Q: The target is the sHSP domain of Arabidopsis thaliana AT-rich interactive domain-containing protein 3: VTVVDVGPPADWVKINVQRTQDCFEVYALVPGLVREEVRVQSDPAGRLVISGEPENPMNPWGATPFKKVVSLPTRIDPHHTSAVVTLNGQLFVRVPLEQLE

The starting antibody Fv is: VH: QVQLVQSGAEVKKPGASVKVSCKAFGYTSTNYFIHWVRQAPGQGLEWVGWIKMKNGITNYAQKFQGRVTMTRDTSISTAYMELSRLRSDDTAVYYCARDGSGLFALDIWGQGTMVTVSS VL: DIQMTQSPSSVSASVGDRVTIACRASESINTYLNWYQQRPGKAPQLLIYAGSKLASGVPSRFSGSGSGTDFTLTINSLQPEDFATYYCQQLDLASGTFGGGTKLEIK

Computed backbone of the complex, before any changes:
């Protein structure tokens, strides 16, 4: 698993990836952001793009626009990727593996 | 062999709180979600929210945000749902149900817990 | 929140009949669509997940189809044990909205 910034570095966005039997669980710190300020996109090749557009200038964490590309080691199902932002500012993404026929 | 067993029926007055438990048997992993779903008498199913058993992360339906708290104790494989500031339209059977890894579906359901709110 | 509209609200049918129940989402839910059967006084049971996949132990007379916003549950050759209430559900991390239910009654 690799994580790279597109554009300015956003070291404050810490990303953790955990593998379960059937999916990847991805956690990203996005303090002070709400779900509407964060976009999650993916493709079947295992690329997961997490980007944020902070709208609140009073964000005490100094959050700025960011774009992270997470390269997962397997093919995934982007149509069933799902995400939420928790109350403590964590983005939680469930990324199911691609089902083979 | 996997089953969910819920705590017994509760009768509460308006303004009180209720805490319902849901114990999992025959499953040793914590890598699943417990959802809570309620059903008022003669009515349909209404989703309340979920808790991830491994780390306690939760998400609640907006209607219940601020009144519901979900917790768990992994040492006894038990999830809890607490609903506060009860009112008569909270009278319902409350179900817990499992969302196992990779399904996006509620494949195992508890037997339900009747919560009656009356003055 | 996503709204799920289920139709009809009730249907009367005979053993051996074919019944189709519809479910419409207020926005695209891809294939995040489940179907449940609930017999009177019992907890719901999963029938179909991911729009069309049969849950373990579910007879092949049940089938699900659709994607996006429009989904159907079809029961071929009704059996006496099929007279129950059926619910569709959209389920992802953000929400788990149920349809209003369809009561299937013996004619």
């Amino acid at each position: 698993v690799t994580v790279v910034d597109v554009g300015p570095p956003a070291d404050w966005v810490k990303i953790n990836v955990q593998r379960t039997q059937d999916c990847f669980e991805v956690y990203a710190l996005v303090p002070g952001l709400v779900r509407e300020e964060v976009r999650v996109q993916s493709d079947p090749a295992g690329r997961l793009v997490i980007s944020g557009e902070p709208e609140n200038p009073m964000n005490p964490w100094g959050a700025t626009p960011f774009k992270k590309v997470v390269s997962l080691p397997t093919r995934i199902d982007p149509h069933h990727t799902s995400a939420v932002v928790t109350l403590n500012g964590q983005l939680f993404v469930r990324v199911p593996l691609e089902q083979l026929e | 062999q996997v089953q969910l067993v819920q705590s017994g029926a509760e009768v509460k007055k308006p303004g009180a709180s209720v805490k319902v438990s849901c114990k999992a048997f025959g499953y040793t992993s914590t890598n699943y979600f417990i959802h809570w779903v309620r059903q008022a008498p003669g009515q349909g199913l209404e989703w309340v929210g979920w808790i991830k058993m491994k780390n306690g992360i939760t998400n609640y339906a907006q209607k219940f945000q601020g009144r519901v708290t979900m917790t768990r104790d992994t040492s006894i494989s038990t999830a809890y749902m607490e609903l506060s500031r009860l009112r008569s339209d909270d009278t319902a059977v409350y179900y817990c149900a499992r969302d196992g890894s990779g399904l996006f579906a509620l494949d195992i359901w508890g037997q339900g817990t009747m919560v009656t709110v009356s003055s | 929140d996503i709204q799920m509209t289920q139709s009809p609200s009730s249907v009367s049918a005979s053993v051996g009949d074919r019944v189709t129940i519809a479910c419409r989402a207020s926005e695209s839910i891809n294939t995040y669509l489940n179907w449940y059967q609930q017999r009177p006084g019992k907890a719901p049971q999963l029938l179909i997940y991911a729009g069309s996949k049969l849950a373990s132990g579910v007879p092949s007379r049940f089938s699900g189809s659709g994607s996006g916003t429009d989904f159907t549950l079809t029961i071929n050759s009704l059996q006496p044990e099929d007279f129950a209430t059926y619910y569709c559900q959209q389920l992802d991390l953000a929400s788990g909205t149920f349809g209003g239910g369809t009561k299937l009654e013996i004619k």

A: Every structure and binding effect discussed here, however plausible, is computed rather than measured.

Q: Numbering runs sequentially along each chain, with H: for heavy, L: for light and no prefix for the target. H:W50 rests against V84 and F92. After H:W50Q, does the binder attach better?

A: No, it is predicted to attach far less well, and no reliable pose emerges. Polar glutamine probably cannot replace a broad ring on this hydrophobic patch. The starting sequence remains the working design.

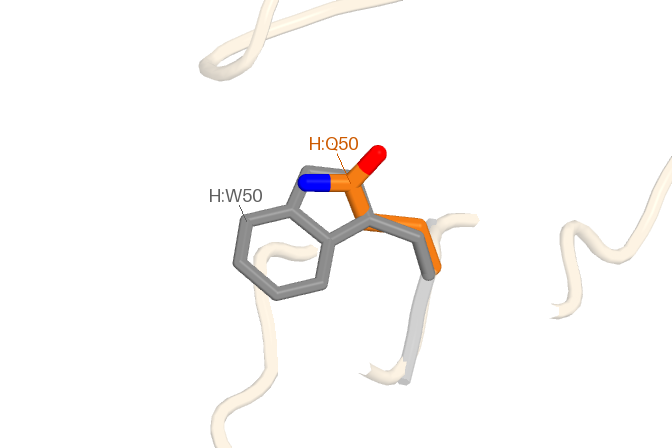
H:W50Q, with the old binder overlaid on the new pose, the old side chain gray and the new orange; target residues, blue in close-ups, are too distant to appear. Each close-up shows one of several predicted models, with close polar atoms joined by dashes; the text counts only contacts that most of the models share.

Q: L:Y32 leans on H80 and hydrogen-bonds to the backbones of H80 and T81. Is L:Y32K worth pursuing?

A: Yes, predicted binding is far better, and it joins the working design. Lysine keeps the H80 contact and T81 bond, while H:L103 now reaches H80, P96 and Q99. A slimmer, flexible side chain may let the binder settle better around this target loop.

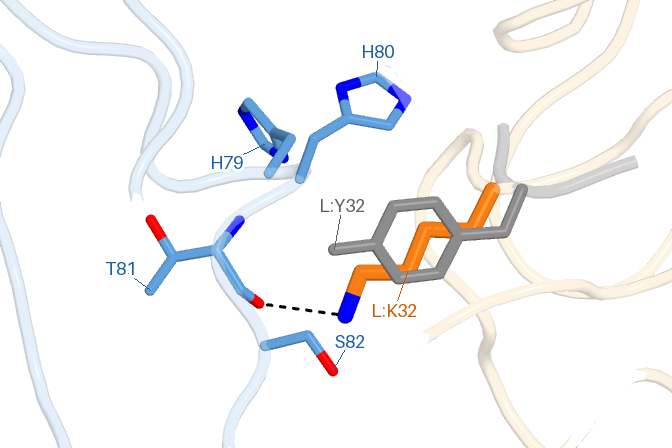
L:Y32K beside H79, H80, T81 and S82.

Q: H:K52 touches F92 and forms a salt bridge with E25, H:D99 forms one with R94, and L:K32 holds H80 and T81. If we make H:K52F/H:D99E/L:K32Y, do we lose affinity?

A: Yes, computed affinity falls sharply. H:F52 touches E25 and F92, H:K54 takes over the E25 bridge, and H:E99 still pairs with R94. L:Y32 bonds to H80, but H:L103 loses its new contacts. Restoring tyrosine is a plausible cause, though not an isolated one.

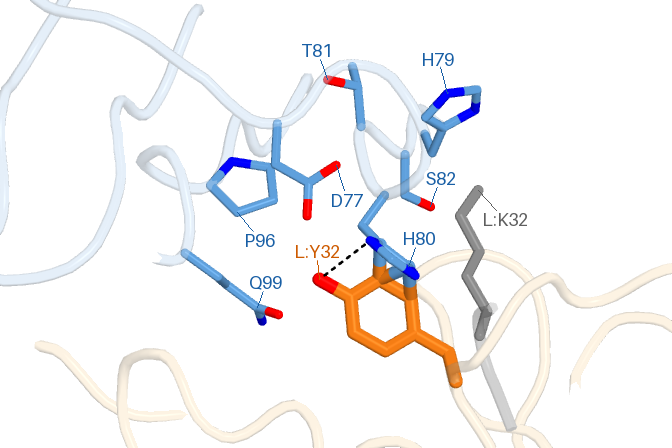
L:K32Y with the target around H80, P96 and Q99.

Q: H:K52 and H:D99 have their salt bridges, and L:L93 bonds through its backbone to S82 while nestling against A83, V84, F92 and R94. True or false: H:K52Y/H:D99Q/L:L93D strengthens binding.

A: False; modelled binding is much weaker, with no dependable pose. Removing the charge opposite R94 or putting aspartate among hydrophobic neighbours could each be costly.

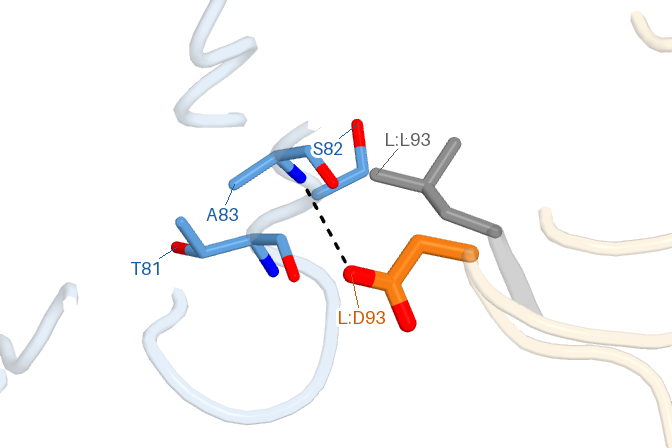
L:L93D near T81, S82 and A83, with the old binder overlaid on the new pose.

Q: H:K52 meets E25 and F92, H:S101 grazes D22 and R94, and H:F104 lies against S82 and R94. Does H:K52Y/H:S101G/H:F104Q improve attachment?

A: Yes, slightly in the prediction, and all three are carried forward. H:Y52 hydrogen-bonds to E25 and touches F92, while H:K54 pairs with E25 and bonds to Q18. The H:G101 backbone bonds to R94, though H:Q104 makes only glancing contact and H:L103 loses its hold. The new polar bonds may outweigh the lost packing, but no single change can take the credit.

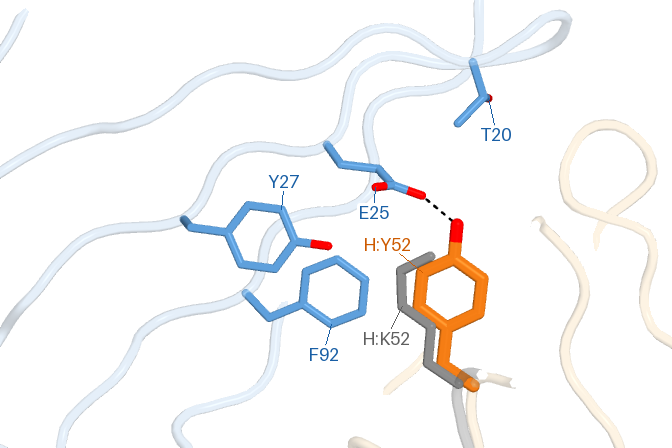
H:K52Y among T20, E25, Y27 and F92.

Q: L:N30 only brushes H79. Is L:N30S worth pursuing?

A: Not for binding, which is predicted to stay about the same, so asparagine remains. Serine hydrogen-bonds to H79, perhaps gaining little over bonding to water.

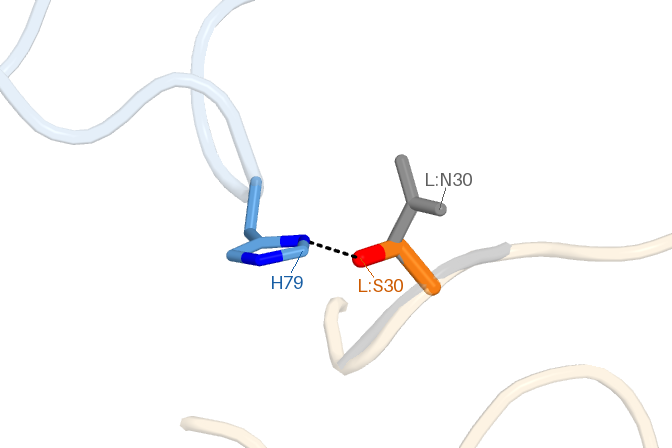
L:N30S next to H79.

Q: H:F33 sits against F92 and R94. Does H:F33D cost affinity?

A: No, computed affinity holds, but without a gain the change is set aside. Aspartate forms a salt bridge with R94, which may offset the lost ring contacts.

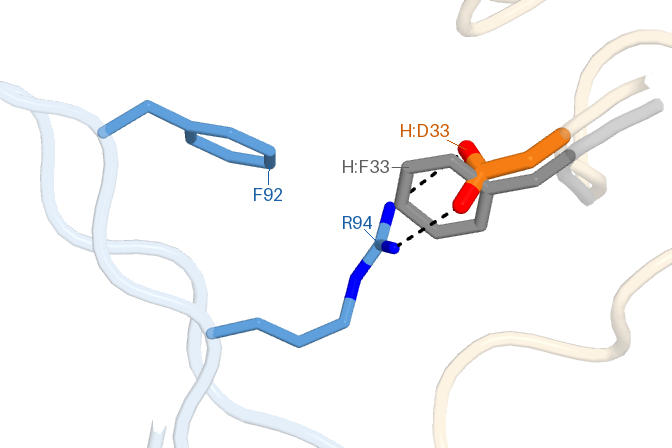
H:F33D with F92 and R94.

Q: H:Y52 bonds to E25 and touches F92. True or false: H:Y52H strengthens binding.

A: False; predicted binding is essentially unchanged, and tyrosine stays. Histidine makes the same contacts, suggesting that either polar ring serves. H:K54 lets go of Q18 and E25, while H:Q104 engages H80 and P96.

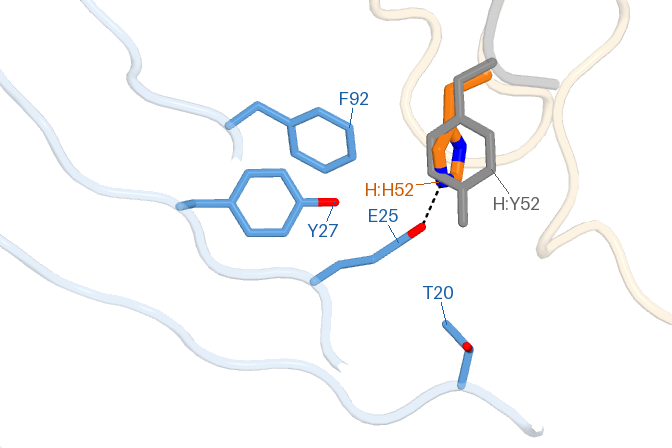
H:Y52H among T20, E25, Y27 and F92.

Q: L:K32 lies along H80 and bonds to the T81 backbone. Does the binder attach better after L:K32D?

A: No, it is expected to attach less well. Aspartate only skims H79 and H80, and L:T31 loses its backbone bond to H80. The short, acidic side chain probably lacks lysine's reach and hydrogen-bond donor.

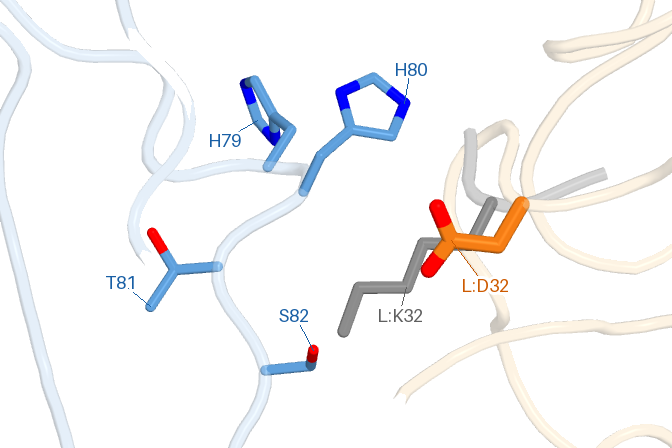
L:K32D beside H79, H80, T81 and S82.

Q: H:Y52 contacts E25 and F92, and the H:G101 backbone bonds to R94. Is H:Y52R/H:G101Y worth pursuing?

A: No, modelled binding is far worse. H:R52 forms a salt bridge with E25 but leaves F92, and H:Y101 trades the R94 bond for contact with Q21 and D22. Either loss could matter, and this round cannot separate them.

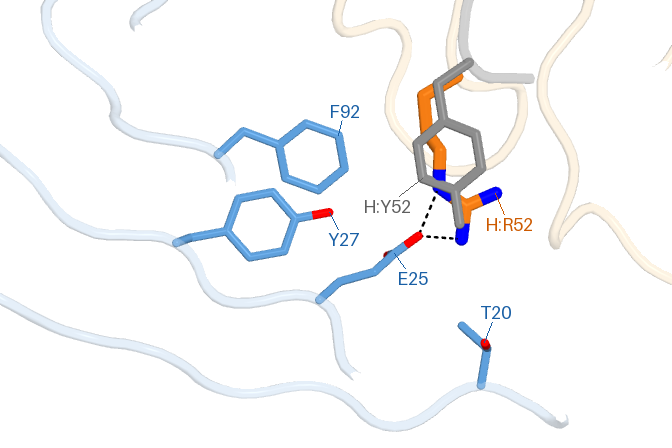
H:Y52R with T20, E25, Y27 and F92.

Q: H:K54 engages Q18 and E25, H:G102 grazes D22, R94 and Q99, and L:T31 hydrogen-bonds to H80. If we make H:K54Y/H:G102L/L:T31H, do we lose affinity?

A: Yes, predicted affinity drops steeply, and the pose is too uncertain to read contacts from. Lost polar bonds or crowding by the larger side chains might be responsible.

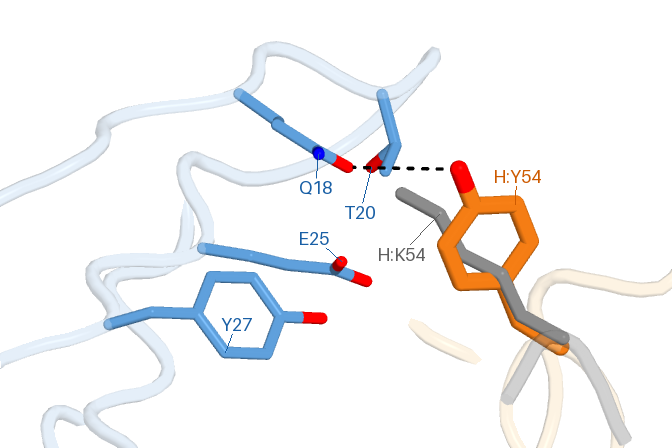
H:K54Y with Q18, T20, E25 and Y27.

Q: H:W50 still covers V84 and F92. True or false: H:W50M strengthens binding.

A: False; computed binding gets much weaker. Methionine finds no lasting contact, and H:F33 slips off F92. Since glutamine also fares badly, the site seems to need tryptophan's size and flat shape, beyond mere hydrophobicity.

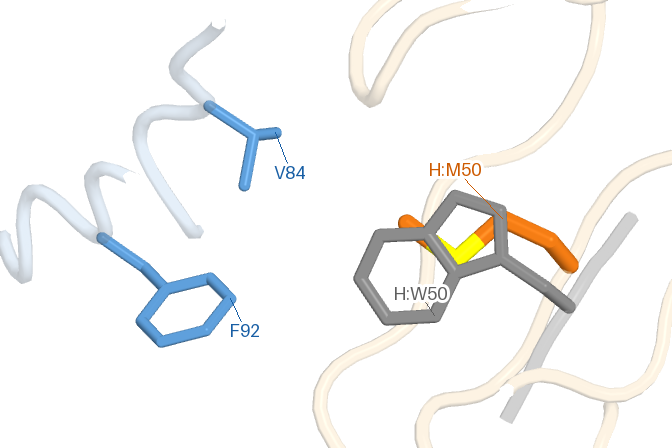
H:W50M with V84 and F92.

Q: H:D99 and H:G101 both engage R94, while H:Q104 brushes H80, S82 and R94. Does H:D99E/H:G101S/H:Q104P improve attachment?

A: No, the prediction is about as before, so the working design stands. Both R94 interactions survive, H:S101 bonds to D22, and H:P104 meets H80. L:T31 loses its bonds to H80, possibly cancelling the gains.

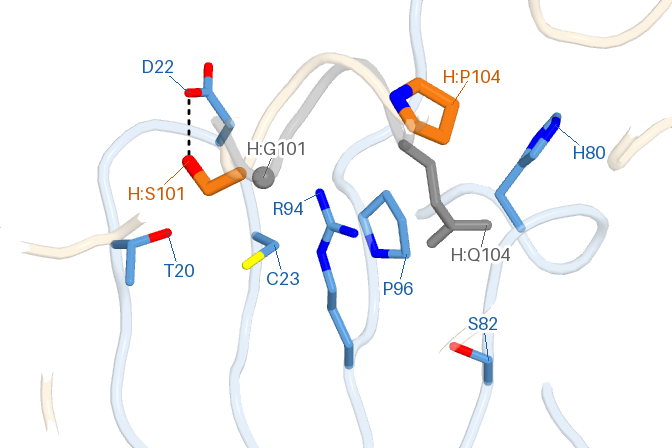
H:G101S/H:Q104P near D22, H80, S82, R94 and P96.

Q: H:G101 bonds to R94, H:Q104 has only those faint contacts, and L:K32 holds H80 and T81. Is H:G101S/H:Q104F/L:K32Y worth pursuing?

A: No, it is predicted to bind far worse. H:F104 and L:Y32 recover their earlier contacts, but H:S101 lacks the R94 bond and L:T31 loses its backbone bond to H80. The result again fits a preference for L:K32 over tyrosine, though the other changes may contribute.

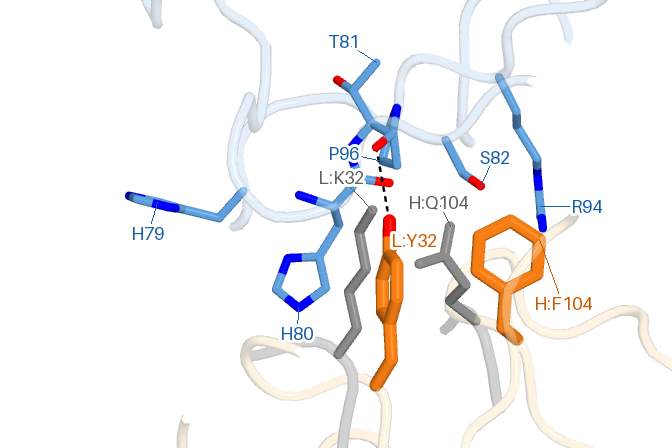
L:K32Y/H:Q104F near H80, T81, S82 and R94.

Q: H:F33 rests on F92 and R94, and H:Q104 skims H80, S82 and R94. Do we lose affinity with H:F33L/H:Q104P?

A: No, computed affinity rises slightly, and both enter the working design. Each new residue only grazes R94, but H:L103 returns to H80, P96 and Q99. The benefit may be indirect, through the shape of that binder loop, and neither change is isolated.

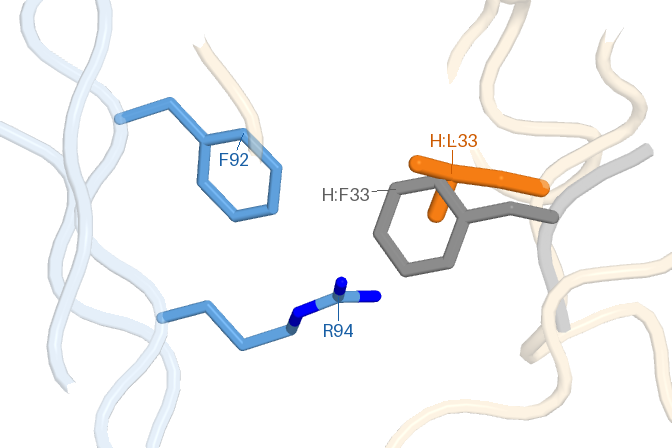
H:F33L beside F92 and R94.

Q: H:I57 touches Y27 and F92, H:G100 has no stable contact, and H:L103 meets H80, P96 and Q99. True or false: H:I57L/H:G100P/H:L103I strengthens binding.

A: False; modelled binding hardly moves, and the changes are dropped. H:L57 keeps the same partners, H:P100 gains none, and H:I103 retains H80 and Q99 but not P96. Exchanging leucine and isoleucine probably preserves enough of the fit.

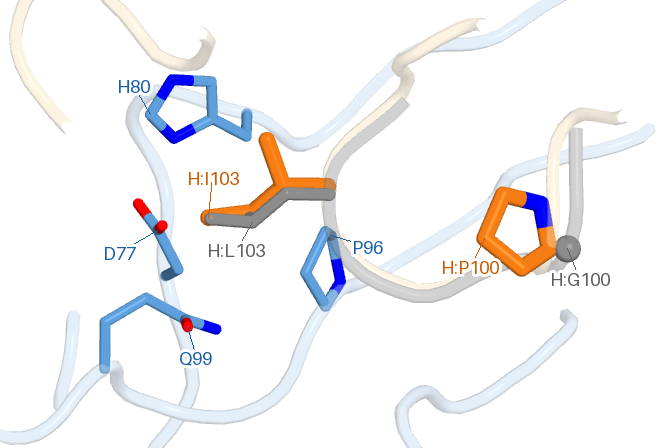
H:L103I/H:G100P with D77, H80, P96 and Q99.

Q: Which design is best overall?

A: The one carrying H:F33L/H:K52Y/H:S101G/H:F104P/L:Y32K, which is predicted to bind far better than the start, with a confidently modelled interface: VH: QVQLVQSGAEVKKPGASVKVSCKAFGYTSTNYLIHWVRQAPGQGLEWVGWIYMKNGITNYAQKFQGRVTMTRDTSISTAYMELSRLRSDDTAVYYCARDGGGLPALDIWGQGTMVTVSS VL: DIQMTQSPSSVSASVGDRVTIACRASESINTKLNWYQQRPGKAPQLLIYAGSKLASGVPSRFSGSGSGTDFTLTINSLQPEDFATYYCQQLDLASGTFGGGTKLEIK

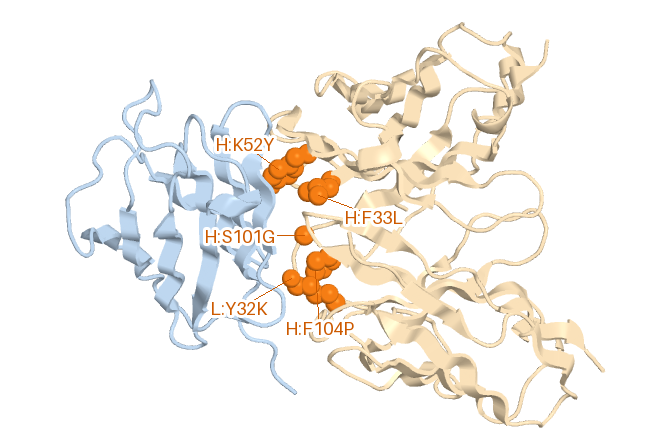
The final complex, with the target pale blue, the binder pale orange and side chains that differ from the start as orange spheres.

Q: What does this target want from a binder?

A: The predictions most clearly favor a broad aromatic ring at H:W50, over V84 and F92, and a long, flexible hydrogen-bond donor at L:K32, beside H80 and T81. Single changes support both.

With less direct evidence, they favor a polar ring at H:Y52 and a positive H:K54 facing E25, an acid at H:D99 for R94, and a small residue at H:G101 whose backbone can reach that arginine. Aliphatic side chains suit H:I57 and L:L93 around F92, and H:L103 near H80, where L:T31 adds hydrogen bonds. L:N30 and H:L33 leave room for variation.

They argue against shrinking H:W50 or replacing L:K32 with aspartate or tyrosine. More tentatively, they discourage bulk at H:G101 or H:G102 and an acid in place of L:L93. An extra hydrogen bond or salt bridge is not by itself enough to improve predicted binding.